The target is a CYTH domain-containing protein from Actinomycetes: MVAVGTETWRRTPGQGKYAKPERERRFLVTGTPEPLEQSRLIEDRYLDGGTLRVRAVRGEGEPVFKLTQKVRPDVDDPSIVAITNLYLSEDEYRMLVALPGADLVKTRSLCAGFAVDVFHGPLAGLVLAEVEVEDLEADLVLPAWLGAEVTRDDRYSGGALAAGRAVI

The starting antibody Fv (chains H: and L:, each numbered sequentially; target residues take no prefix): VH: EVQLLESGGGLVQPGGSLRLSCAASGFTFSDYMMMWVRQAPGKGLEWVSSIGLTSPFRFYADTVKGRFTISRDNSKNTLYLQMNSLRAEDTAVYYCARNDVEAVIGIDYWGQGTLVTVSS VL: QSALTQPASVSGSPGQSITISCTGTSSDVGSLIFVSWYQQHPGKAPKLMIYDVSKRPSGVSNRFSGSKSGNTASLTISGLQAEDEADYYCSSQASGGGLVFGTGTKVTVL

Modelled complex:
């Protein structure tokens, strides 16, 4: 007997067709990146009790508001993250950013194919660079202003930084 | 034309309170991180506080933490600094300042400043 | 927090070039990853002259240039003019939550 439509399955955060794998290499920045382009202010709230981040991005032009879910398939391996994004209206952003969470403020600029993040507030003095890659093991041409690679150091994830768990 | 106009300075006794205001015009106020920077008479510039685009994103110099509160009202295009438990070393001209969206480090517009004098 | 170190004064004659240094006062190498420079005439608010080490805002003369080498940033004023007589401050981020400013340099035009 074939029972059509009787299978039940659940999808958990980070599973299913809406989540995309994200592979990023991440570096400390110790020199001065030049030239910087398209600088934008980013305000993040990592919502308490979950995997959700509410983001506002402001610069020239209209602001962008996003809700992001980031989930690691292996909580001990930060090298691969499943990402789901959706754009928000300003009103939806205002509703969601009112929820409890941990805050992170940075200016993001572009340089030599890297996203360069300059942190504000408690993290001031920290500068990170990220690049999205198809293959974590691919050779990269590393600008001279990069310092140590921190791709697999969980303390430099956005959630850890917002929570004040970064050490250095 | 970008304009920042501070008000609310004056003479106050040690331990007193004062509230500074900064009226902003000529730009979309809600799109900018804002700051207070002070300068004691004959001295250099000192950062006091910054505020992001929404209320929970607030930062303070160690010298003012717990005594000063930065806030903003985006519907009124106004930045505030509530100063409590004032001390003689808080005597300064207080500048309202706008962070440049195109700069990582840069304050592109400053108000004229308002003088706060803390003296018995 | 600790101020960035600048010379107390620098002087030059009209038409000359002068350079103002800005050095981190902590042992933290690279504290000057990004630097801004401000000009302040007496009784006036500061004016942004250079941001992000070497960039000039619109309306700032190309006589002003910025650079960095190691833990020292420099502001160079070429073709010195009488209106350049002012106080100059550098600024960078400080560990622990904010900006730090330099001690200030008075530029005198002889």

All structures and binding effects here are computed, not measured.

## Round 1

H:Phe59 rests against Val105, Gly121 and Pro122. Does H:F59L strengthen, weaken or preserve predicted binding?

Result: Weakens it greatly, by this estimate. No reliable pose emerges, perhaps because leucine cannot cover this patch as the broad ring does. The starting design remains the template.

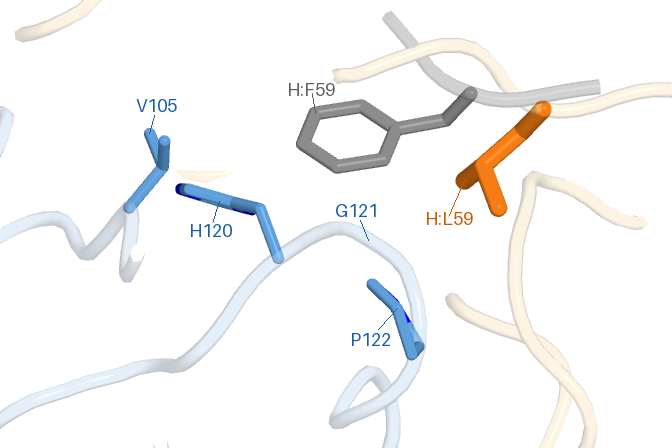
H:F59L beside Val105, His120, Gly121 and Pro122, with the old side chain gray, the new one orange and target residues blue. Only one of the repeated predictions is pictured each time, with dashes for its possible hydrogen bonds; the text follows the consensus of the predictions, so the two can differ.

## Round 2

H:Val101 grazes Ser39, Arg40 and Gly59; L:Lys55 grazes Leu36; L:Gly98 brushes Gly121 and Ala124. Does H:V101T/L:K55I/L:G98N improve modelled binding?

Result: No, it makes predicted binding much worse and is dropped. The binder cannot be placed confidently, and the light original contacts do not reveal which change is responsible.

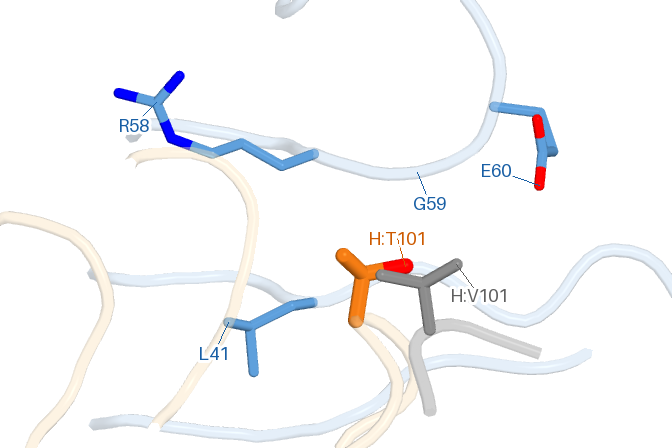
H:V101T overlaid on the template's pose, with Leu41, Arg58, Gly59 and Glu60.

## Round 3

L:Ser95, in CDR-L3, just reaches Ala124. Is the L:S95K variant expected to bind less well than the template?

Result: No, it is predicted to bind better and becomes the template. Lysine also only grazes Ala124, so the contacts leave the gain unexplained.

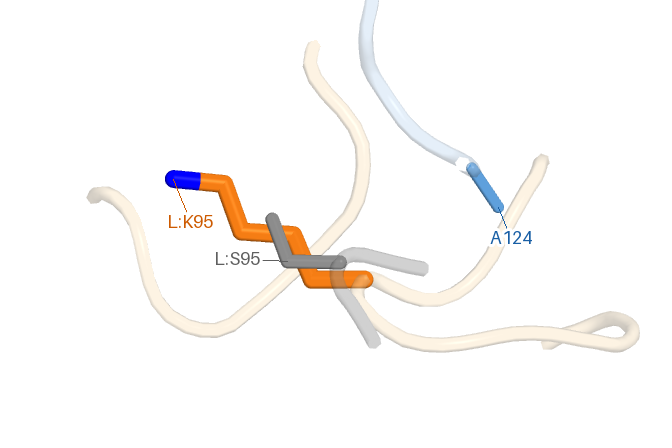
L:S95K beside Ala124.

## Round 4

H:Leu53 lies against Leu41, Glu43 and Arg58, and H:Thr54 hydrogen-bonds to Glu43. L:Ile33 contacts Thr30 and Val127, with a backbone hydrogen bond to Thr32. Is predicted binding preserved, improved or reduced following H:L53E/H:T54N/L:I33Y?

Result: Sharply reduced in the model, with no dependable pose, so the template stays. The new glutamate may repel Glu43, or tyrosine may crowd the isoleucine's site, but neither is tested alone.

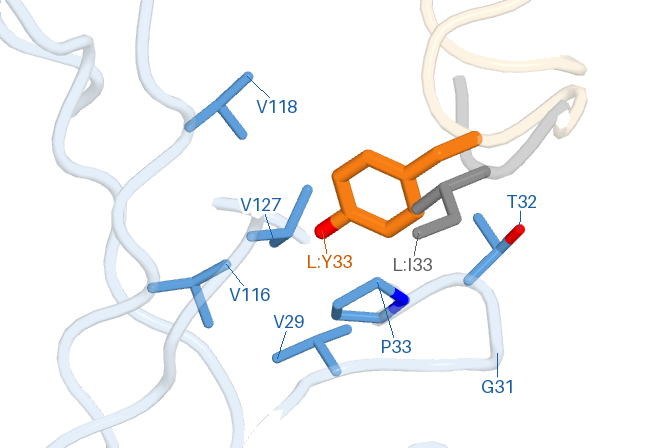
L:I33Y overlaid on the template's pose, with Val29, Thr32, Pro33, Val118 and Val127.

## Round 5

L:Phe34, in CDR-L1, nestles against Pro33, Leu36 and Val118. If L:F34V were made, would computed binding suffer?

Result: Yes, predicted binding would suffer badly, so phenylalanine stays. Valine only brushes Val118, and neighboring L:Ile33 loses its backbone hydrogen bond to Thr32. This hydrophobic patch appears to need a larger side chain.

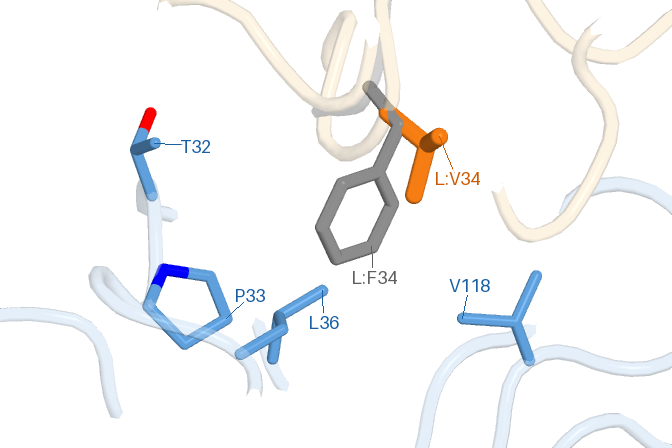
L:F34V with Thr32, Pro33, Leu36 and Val118.

## Round 6

L:Ser31 has no consistent target contact, while L:Gly96 skims Gly121, Pro122 and Ala124. What does L:S31R/L:G96R do to binding?

Result: It enhances predicted binding, and both changes enter the template. L:Arg31 meets Thr30, while L:Arg96 only skims the same loop. Elsewhere, H:Val101 settles against Ser39, L:Gln93 against Ala124, and H:Glu102 no longer sits near the like-charged Glu60. Added packing and less repulsion may outweigh a lost hydrogen bond from L:Lys55 to the Leu36 backbone.

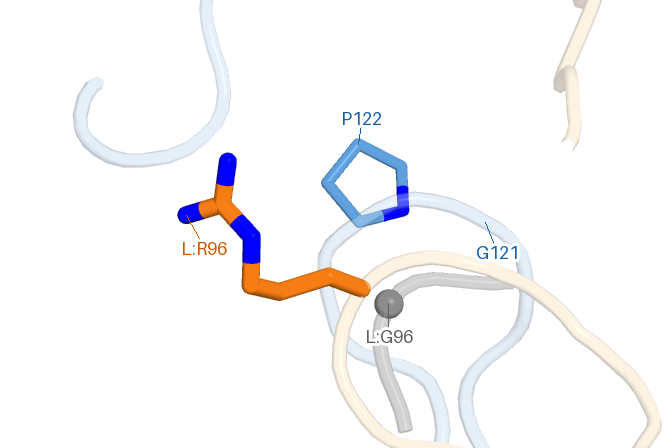
L:G96R beside Gly121 and Pro122.

## Round 7

H:Gly52 grazes Glu43. H:Leu53 contacts Leu41, Glu43 and Arg58, with a backbone hydrogen bond to Glu43, and L:Gly97 brushes Gly121 and Ala124. Is H:G52P/H:L53H/L:G97H estimated to strengthen, weaken or preserve binding?

Result: Weakens it greatly, by this estimate, and the template stands. No trustworthy pose is found. Proline might distort CDR-H2, or histidine might fit leucine's site poorly, but the effects cannot be separated.

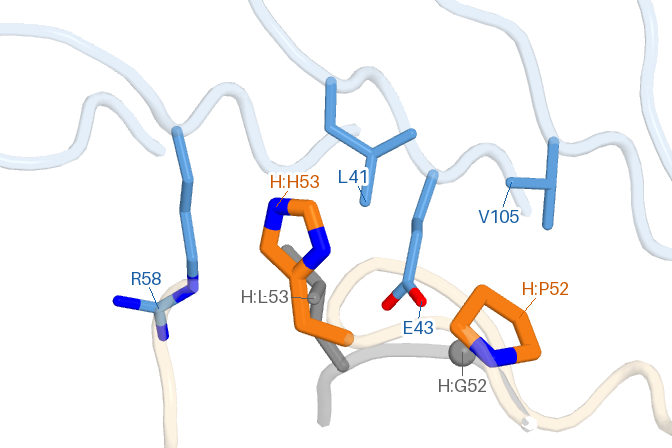
H:G52P/H:L53H overlaid on the template's pose, with Leu41, Glu43, Arg58 and Val105.

## Round 8

H:Met33, in CDR-H1, leans on His120. Does H:M33Y improve predicted binding?

Result: No, it makes computed binding far worse, so methionine stays. The pose becomes uncertain, possibly because a rigid ring cannot fit where the flexible methionine does.

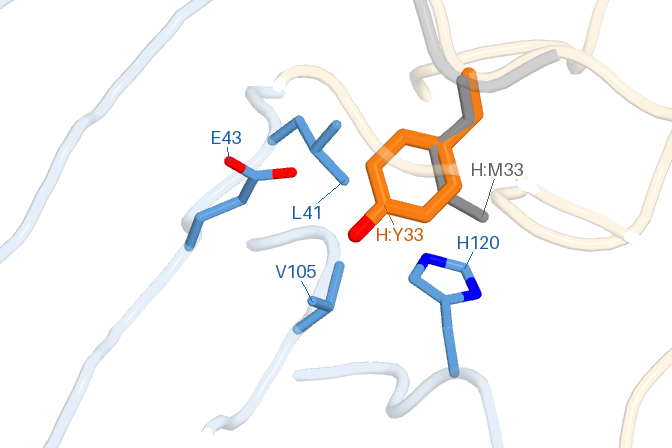
H:M33Y overlaid on the template's pose, with Leu41, Glu43, Val105 and His120.

## Round 9

H:Asp31 forms a salt bridge with Arg58, and H:Thr54 makes backbone and side-chain hydrogen bonds to Glu43. Is the H:D31N/H:T54Y variant predicted to bind less well than the template?

Result: No, it binds better in the model, and both changes are kept. H:Asn31 hydrogen-bonds to Arg58 and lies against it. H:Tyr54 retains the backbone bond and reaches Ala56, Phe65 and Tyr93. Covering this largely aromatic patch plausibly helps, though neither change is isolated.

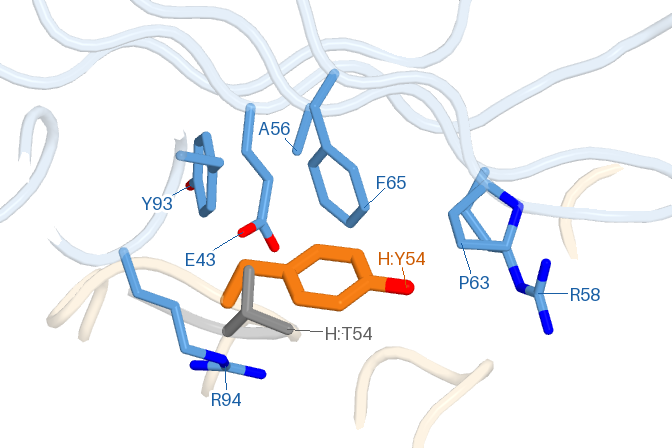
H:T54Y with Glu43, Ala56, Arg58, Pro63, Phe65 and Tyr93.

## Round 10

H:Pro56, in CDR-H2, sits against Arg45. Is modelled binding preserved, improved or reduced following H:P56V?

Result: Reduced, by this prediction, so proline stays. Valine contacts Val97 instead, and H:Phe57 gains packing against Glu43 and Asp44, but H:Tyr54 and H:Ser55 lose their backbone hydrogen bonds to Glu43. Proline probably holds the loop in a shape that supports those bonds.

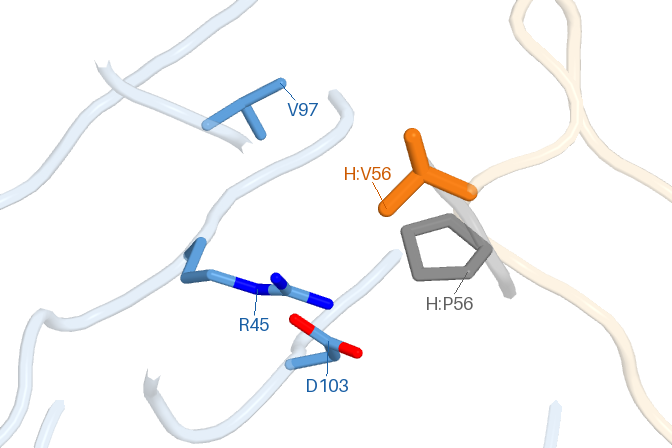
H:P56V with Arg45, Val97 and Asp103.

## Round 11

H:Gly52 lightly touches Glu43, as L:Arg96 does Pro122. If H:G52S/L:R96E were made, would binding be expected to suffer?

Result: Yes, predicted binding would suffer severely, and the pair is dropped. H:Ser52 gains a hydrogen bond to Glu43 and L:Glu96 grazes Gly121, but packing is lost between H:Val101 and Leu41 and between L:Arg31 and Thr30. Either serine's added bulk or the reversed charge may shift the binder.

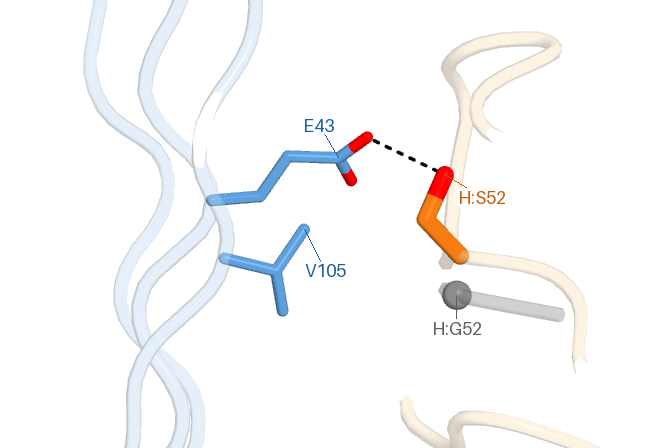
H:G52S beside Glu43 and Val105.

## Round 12

H:Phe59 now covers His120, Gly121 and Pro122, while L:Gly98 skims Gly121 and Ala124. What does H:F59L/L:G98S do to binding?

Result: It greatly impairs predicted binding and is not kept. H:Leu59 retains only Gly121, and L:Ser98 makes no lasting contact. L:Ile33 also loses Val29 and Thr30, and L:Phe34 loses Val127. Together with round 1, this suggests that the ring of H:Phe59 matters.

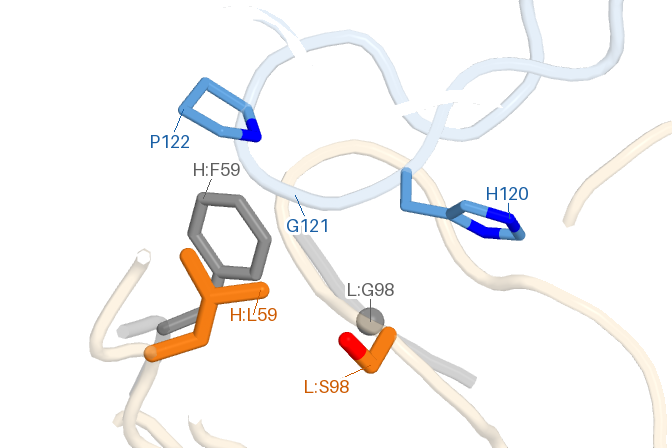
H:F59L/L:G98S with His120, Gly121 and Pro122.

## Round 13

L:Asp52, in CDR-L2, grazes Thr32 and Leu36. L:Arg96 brushes Pro122, and L:Gly97 skims Gly121, Pro122 and Ala124. Does L:D52N/L:R96G/L:G97F strengthen, weaken or preserve computed binding?

Result: Strengthens it, by this estimate, and the variant becomes the template. L:Asn52 and the restored L:Gly96 touch the target only lightly, and L:Phe97 finds no stable partner. However, L:Lys55 gains a salt bridge with Glu34. Removing a nearby negative charge may free that lysine, though no single change can be credited.

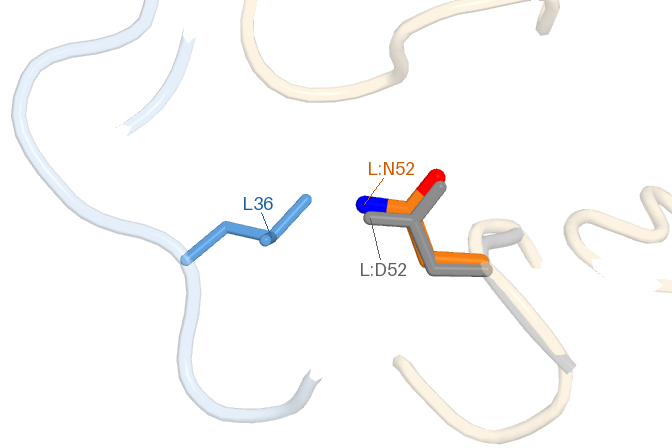
L:D52N beside Leu36.

## Round 14

H:Tyr54 lies against Ala56, Pro63, Phe65 and Tyr93, with a hydrogen bond to Arg58 and a backbone one to Glu43. L:Lys95 now contacts Ile168. Does H:Y54Q/L:K95Y improve modelled binding?

Result: No, it makes predicted binding much worse and is dropped. H:Gln54 merely grazes Glu43, Glu90, Tyr93 and Arg94, while L:Tyr95 keeps Ile168 and hydrogen-bonds to its backbone. H:Phe57 gains Val97, but H:Val101 loses Leu41, and L:Ile33 loses Val29 and Thr30. Losing the aromatic packing of H:Tyr54 is the likelier cause, though it is not isolated.

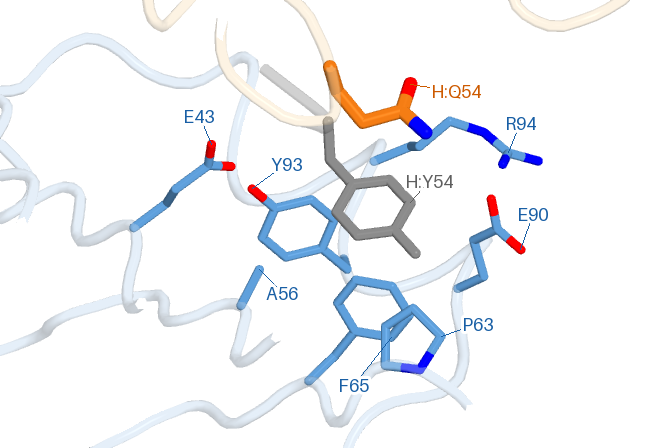
H:Y54Q with Glu43, Ala56, Pro63, Phe65, Glu90, Tyr93 and Arg94.

## The final design

The best design comes from round 13. It carries H:D31N/H:T54Y/L:S31R/L:D52N/L:S95K/L:G97F and is predicted to bind far better than the start, with a confidently modelled interface.

Its sequence: VH: EVQLLESGGGLVQPGGSLRLSCAASGFTFSNYMMMWVRQAPGKGLEWVSSIGLYSPFRFYADTVKGRFTISRDNSKNTLYLQMNSLRAEDTAVYYCARNDVEAVIGIDYWGQGTLVTVSS VL: QSALTQPASVSGSPGQSITISCTGTSSDVGRLIFVSWYQQHPGKAPKLMIYNVSKRPSGVSNRFSGSKSGNTASLTISGLQAEDEADYYCSSQAKGFGLVFGTGTKVTVL

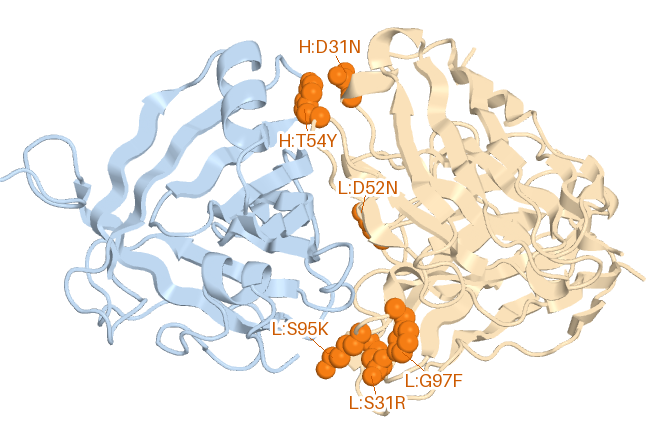
The final complex, with the target pale blue, the binder pale orange and side chains that differ from the start as orange spheres.

## What does this target want from a binder?

The predictions favor aromatic rings on its nonpolar patches: L:Phe34 against Pro33, Leu36 and Val118; H:Phe59 against Val105, Gly121 and Pro122; and H:Tyr54 against Phe65 and Tyr93. Single changes support the two phenylalanines, while the evidence for the tyrosine comes from pairs.

They also favor flexible H:Met33 beside His120 and a CDR-H2 that keeps H:Pro56 and its backbone bonds to Glu43. Less directly, they support small H:Gly52, aliphatic H:Leu53 and L:Ile33, a hydrogen-bonding partner for Arg58, and L:Lys55 opposite Glu34. Lysine is preferred to serine at L:95.

They disfavor shrinking the aromatic anchors or putting tyrosine at H:33. A new hydrogen bond is no guarantee of better predicted binding, since variants that gain one while losing packing elsewhere can fare much worse.